The target was the Holliday junction branch migration complex subunit RuvA, from bacteria: MIDFVEGELAAFSPTHLVVNVGGIGLHLSIPLSSFDTSKQQGERVRYLTHLHVREDIFALYGFATEAERALFRMLIGVSGIGPPMAQKVLSGISLGDFVDLLETGDAKGLTRIKGIGTKTAQRLVLELKDRVGDIAAGDRSNGKPDSEPSSIVGEATAALIGLGSNPGQARRIVEQVAENGDLTVEEIIKEALRNI

The starting antibody Fv had a heavy chain (HC) and a light chain (LC), each numbered sequentially: VH: QVQLVQSGAEVKKPGASVKVSCKASGYTFTNSVINWMRQAPGQGLEWMGWILVKYGIDTYADKFQGRVTFTLDTSISTAYMELSRLRSDDTAVYYCARRRLGSLTQSGLDIWGQGTLVTVSS VL: DVVMTQSPLSLPVTLGQPASISCRSSQSLLRDDGKNYLHWYLQKPGQSPQLLIYEASNRYSGVPDRFSGSGSGTDFTLKISRVEAEDVGVYYCMQNSNFKYTFGQGTKLEIK

Every structure and every effect on binding described here came from computation, and none was measured in an experiment.

## Variant 1: LC 37

The first substitution, LC tyrosine 37 to leucine in CDR-L1, greatly improved the modelled interface. Tyrosine had made no lasting contact, whereas leucine rested against target Gly164. Nearby, LC Asp33 met target Pro167, and LC Asp32 and LC Tyr101 gained hydrogen bonds to the target backbone at Gly168 and Leu163, respectively. The smaller side chain probably let the light chain settle closer to this stretch. This variant became the reference, the design on which further substitutions were built.

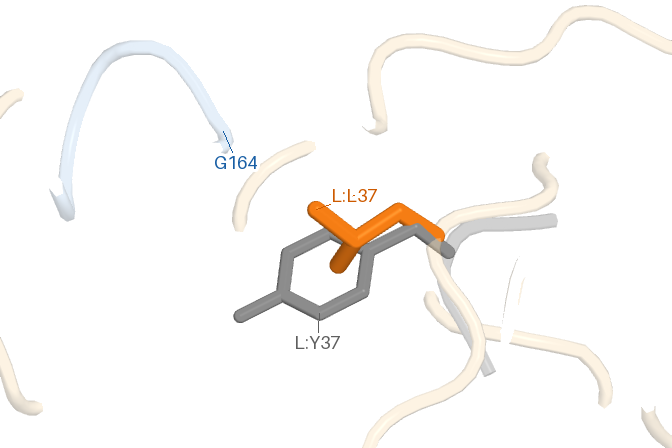
LC tyrosine 37 to leucine beside target Gly164, with the old side chain gray, the new one orange and the target blue. These views use one predicted model apiece and draw its polar contacts as dashes; the text counts only contacts that most of the models share.

## Variant 2: HC 102

Changing HC glycine 102 to serine, in CDR-H3, left the modelled interface about the same. Glycine had only grazed target Asp97, while serine lay against it and formed a hydrogen bond. However, hydrogen bonds from HC Asn31 to target Asp100 and from the HC Ser103 backbone to target Asp97 disappeared, perhaps cancelling the gain. The reference stood.

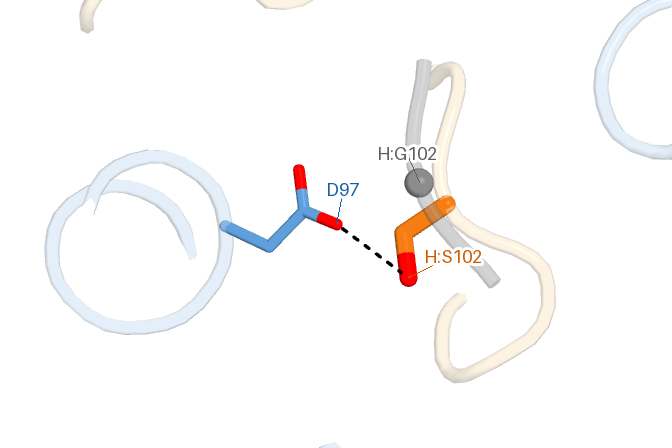
HC glycine 102 to serine, with target Asp97.

## Variant 3: HC 100

With HC arginine 100 to glutamine, also in CDR-H3, the modelled interface held steady. Arginine had hydrogen-bonded to target Thr104 and formed a salt bridge with target Asp106. Glutamine found no stable partner, and the binder shifted. Those arginine contacts therefore seemed dispensable, though glutamine was not kept.

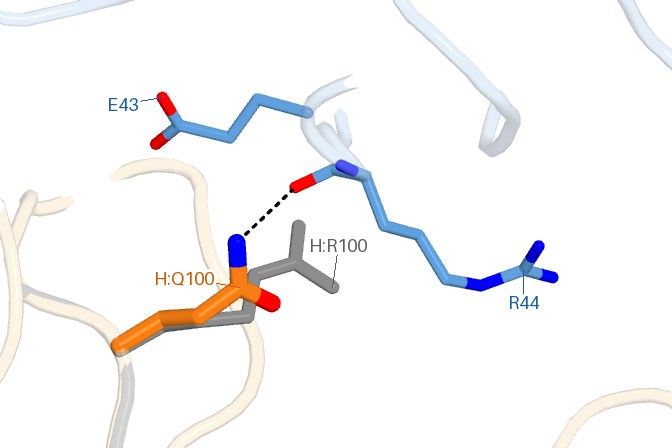
HC arginine 100 to glutamine near target Glu43 and Arg44, with the old binder overlaid on the new pose.

## Variant 4: LC 98

In CDR-L3, LC asparagine 98 to phenylalanine made little difference to the modelled interface. Neither residue consistently touched the target, so the ring apparently had no surface to cover. Asparagine stayed.

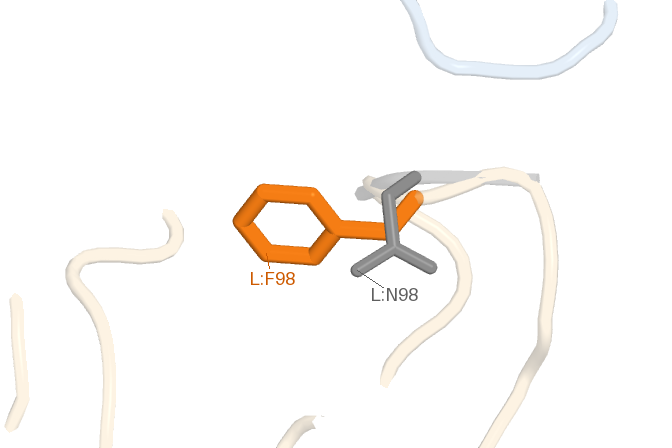
LC asparagine 98 to phenylalanine, with the old binder overlaid on the new pose and no target residue close enough to draw.

## Variant 5: HC 101

The modelled interface was essentially unchanged by HC leucine 101 to tyrosine in CDR-H3. Leucine had covered target Gly162, and the larger ring reached Ala159 as well. Elsewhere, gains and losses seemed to balance: HC Arg100 acquired a salt bridge to target Asp100, but HC Asn31 and LC Tyr101 lost hydrogen bonds. Leucine was retained.

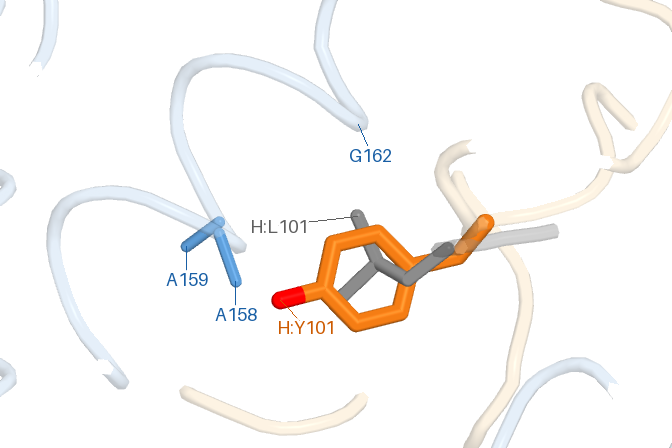
HC leucine 101 to tyrosine, with target Ala158, Ala159 and Gly162.

## Variant 6: HC 99 and 102

Two CDR-H3 substitutions came together, HC arginine 99 to glutamine and HC glycine 102 to asparagine, and the modelled interface improved. Arginine had hydrogen-bonded to the target backbone at Gly162 and Leu163, whereas glutamine held only Gly162. Where glycine had brushed target Asp97, asparagine hydrogen-bonded to target Glu103 and the Val132 backbone and touched Ala136. The binder shifted, with HC Arg100 trading target Asp106 for Asp100 and Glu103. This variant alone could not separate the two effects, and both substitutions entered the reference.

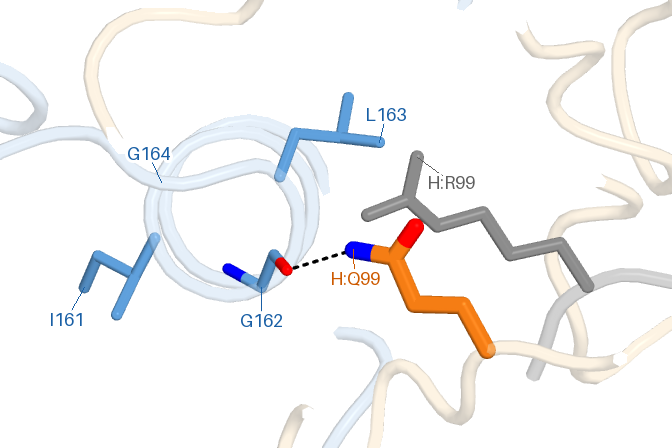
HC arginine 99 to glutamine, with target Ile161, Gly162, Leu163 and Gly164.

## Variant 7: HC 102

Reverting HC asparagine 102 to glycine left the modelled interface comparable to the reference. The pose moved and asparagine's contacts vanished at no evident cost, which pointed to HC Gln99 as the source of the preceding gain. The reference kept asparagine.

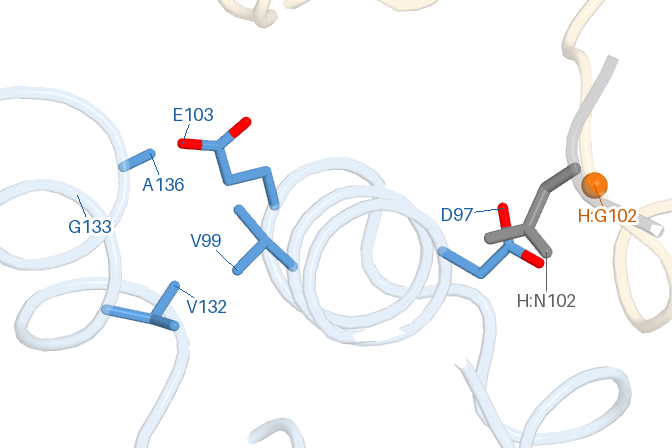
HC asparagine 102 to glycine, with target residues including Glu103, Val132 and Ala136.

## Variant 8: LC 99

The modelled interface improved with LC phenylalanine 99 to valine in CDR-L3. The ring had touched target Leu160, Leu163, Ser165, Leu193 and Ile196, while valine retained only Leu193 and Ile196. As the binder repositioned, however, HC Trp50 reached target Leu193, HC Leu52 met target Ile189, and LC Arg31 hydrogen-bonded to the target Ser165 backbone. A compact hydrophobic residue may have given its neighbours room to fit. This became the reference.

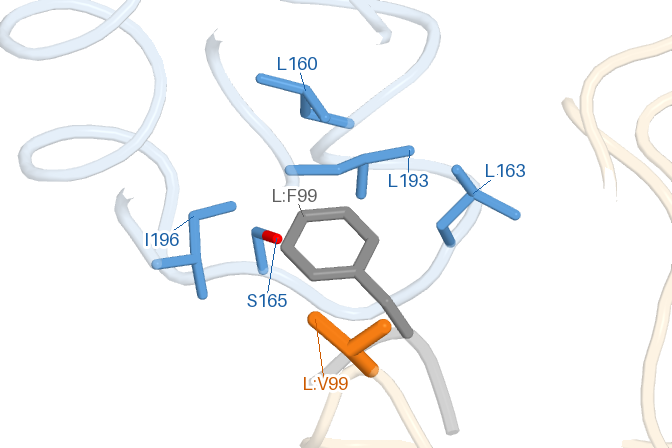
LC phenylalanine 99 to valine, with target Leu160, Leu163, Ser165, Leu193 and Ile196.

## Variant 9: HC 102

After HC asparagine 102 to leucine, the modelled interface neither improved nor deteriorated appreciably. In the current reference, asparagine only skimmed target Asp97. Leucine, in a shifted pose, nestled against target Val99 and Ala136, but this hydrophobic contact brought no clear advantage and was not adopted.

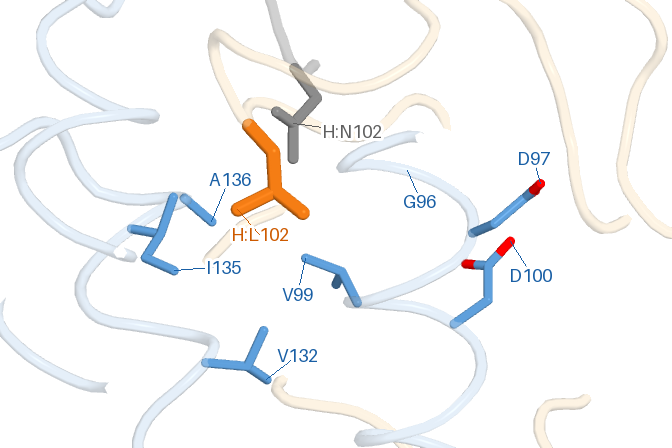
HC asparagine 102 to leucine, with target residues including Asp97, Val99 and Ala136.

## Variant 10: LC 33

On changing LC aspartate 33 to isoleucine in CDR-L1, the modelled interface deteriorated. Aspartate had sat against target Pro167, which isoleucine scarcely reached. LC Arg31 also lost its hydrogen bonds to the target backbone at Ile161 and Ser165, bonding to Gly164 instead. The branched, nonpolar side chain may have disturbed the loop's seating. Aspartate remained.

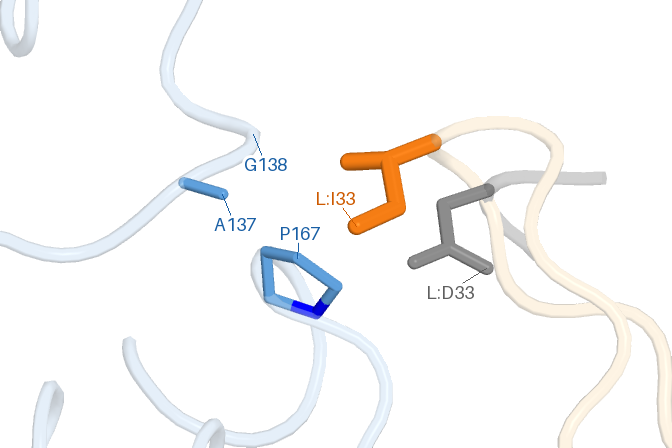
LC aspartate 33 to isoleucine, with target Ala137, Gly138 and Pro167.

## Variant 11: HC 26

HC glycine 26 to threonine, in CDR-H1, made the modelled interface deteriorate. Glycine had no regular partner, while threonine hydrogen-bonded to target Glu103, which HC Val2 and HC Tyr27 also engaged. These gains did not explain the outcome. Losing the contact between HC Leu52 and target Ile189, or glycine's backbone freedom, may have mattered more. The variant was dropped.

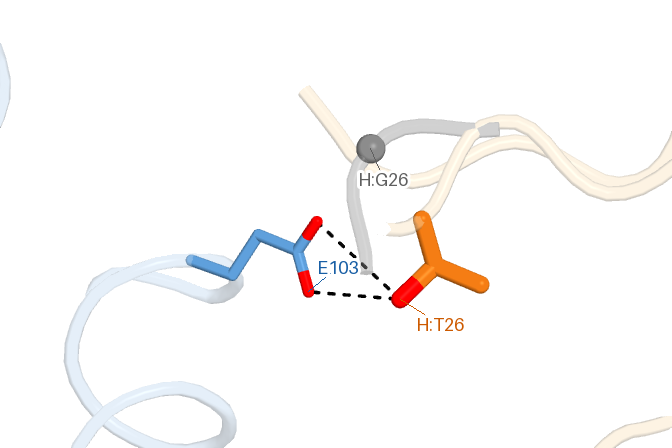
HC glycine 26 to threonine near target Glu103, with the old binder overlaid on the new pose.

## Variant 12: HC 99

The modelled interface deteriorated with HC glutamine 99 to tyrosine. Glutamine's hydrogen bond to the target Gly162 backbone gave way to a glancing touch, and HC Leu52 left target Ile189, although HC Thr28 gained bonds to target Glu103. Taken with the arginine result, this suggested that a modest, neutral amide suited the site better than a long cation or a bulky ring. Glutamine stayed.

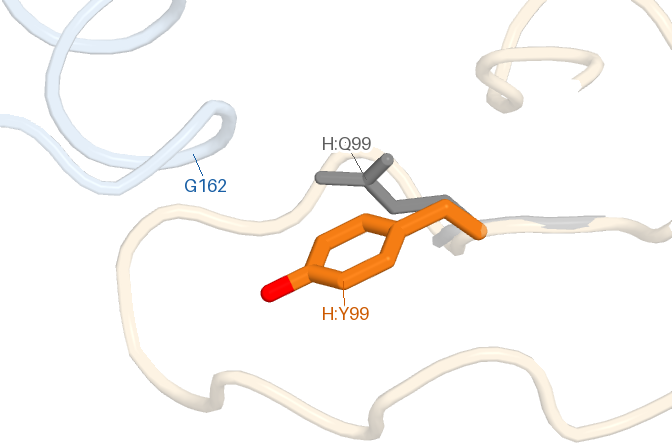
HC glutamine 99 to tyrosine near target Gly162, with the old binder overlaid on the new pose.

## Variant 13: HC 52 and 104

When HC leucine 52 to histidine in CDR-H2 was combined with HC leucine 104 to arginine in CDR-H3, the modelled interface deteriorated. HC His52 contacted target Leu163 instead of Ile189, and HC Arg104 lost leucine's faint contact with target Ile93 and Asp97. The pose shifted, and HC Ile57 parted from target Lys190. Poorer packing along that helix was a plausible cause, but neither substitution was tested alone, and neither was kept.

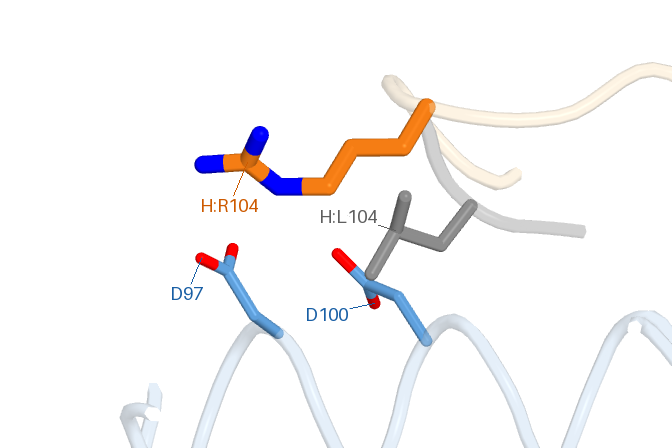
HC leucine 104 to arginine near target Asp97 and Asp100, with the old binder overlaid on the new pose.

## Variant 14: HC 104

HC leucine 104 to histidine left the modelled interface much as it was. The binder moved, exchanging leucine's marginal contacts for a hydrogen bond to target Asp139. Such a bond may only have repaid the cost of displacing water. The reference was unchanged.

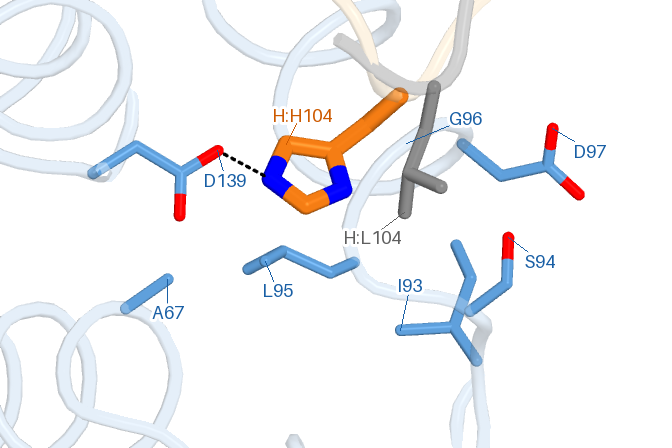
HC leucine 104 to histidine, with target residues including Ile93, Asp97 and Asp139.

## Variant 15: HC 104 and LC 31

Pairing HC leucine 104 to asparagine with LC arginine 31 to asparagine, in CDR-L1, had little net effect on the modelled interface. HC Asn104 made no persistent contact. LC Asn31 still touched target Pro167 but lacked arginine's bonds to the Ile161 and Ser165 backbone. In the shifted pose, HC Gln106 bonded to the target Ile161 backbone and HC Ser103 met target Ala158 and Ile161, possibly compensating. The pair was not carried forward.

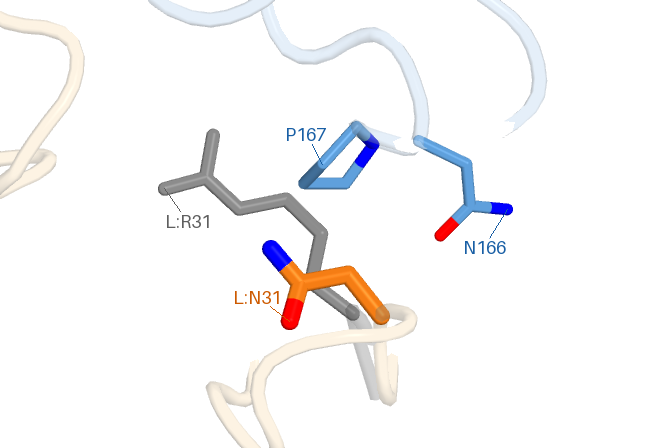
LC arginine 31 to asparagine near target Asn166 and Pro167, with the old binder overlaid on the new pose.

## Variant 16: HC 102

HC asparagine 102 to glycine was tried again, now with LC Val99 present, and the modelled interface stayed about level. Both residues merely brushed target Asp97, consistent with this position's tolerance. Asparagine remained.

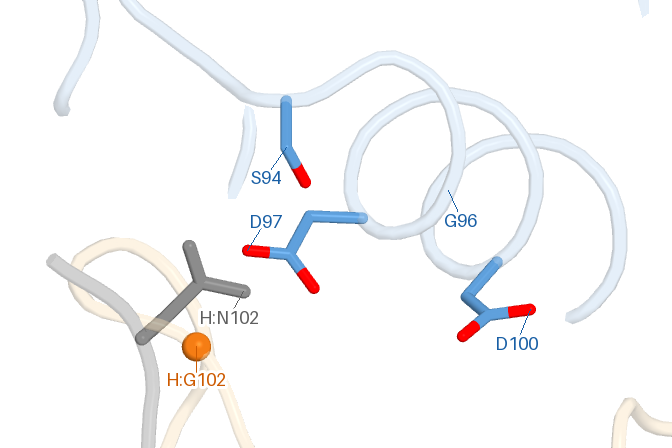
HC asparagine 102 to glycine, with target Ser94, Gly96, Asp97 and Asp100.

## The resulting design

The best design overall was variant 8, carrying LC tyrosine 37 to leucine, LC phenylalanine 99 to valine, HC arginine 99 to glutamine and HC glycine 102 to asparagine. Its modelled interface was greatly improved over the start and was predicted with confidence.

Its sequence was: VH: QVQLVQSGAEVKKPGASVKVSCKASGYTFTNSVINWMRQAPGQGLEWMGWILVKYGIDTYADKFQGRVTFTLDTSISTAYMELSRLRSDDTAVYYCARQRLNSLTQSGLDIWGQGTLVTVSS VL: DVVMTQSPLSLPVTLGQPASISCRSSQSLLRDDGKNLLHWYLQKPGQSPQLLIYEASNRYSGVPDRFSGSGSGTDFTLKISRVEAEDVGVYYCMQNSNVKYTFGQGTKLEIK

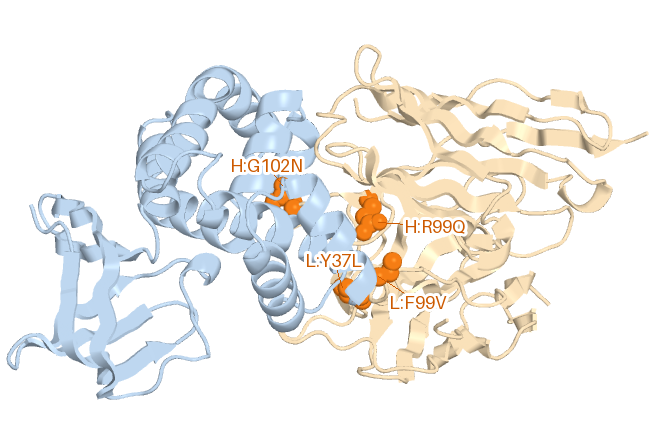
The whole final complex, with the target pale blue, the binder pale orange and the side chains that differ from the start as orange spheres.

## What the predictions favored

The predictions favored a close fit around target Ile161 to Pro167, with compact hydrophobic side chains at LC 37, against target Gly164, and LC 99, against nearby target Leu193 and Ile196. The target backbone there took hydrogen bonds from a neutral amide at HC 99, from LC Tyr101 and from LC Arg31, though the last appeared replaceable.

Alongside, hydrophobic HC Trp50, Leu52 and Ile57 covered target Leu163 and the helix around Ile189, while HC Lys54 and Tyr55 offered a positive charge and a hydroxyl to target Glu155. HC 100, 101, 102 and 104 each tolerated substitution without clear benefit.

The models argued against aromatic bulk at LC 37, LC 99 and HC 99, isoleucine at LC 33, and threonine at HC 26. Separation of HC Leu52 from target Ile189 was a recurring warning sign, and added contacts at the periphery did not by themselves strengthen predicted binding.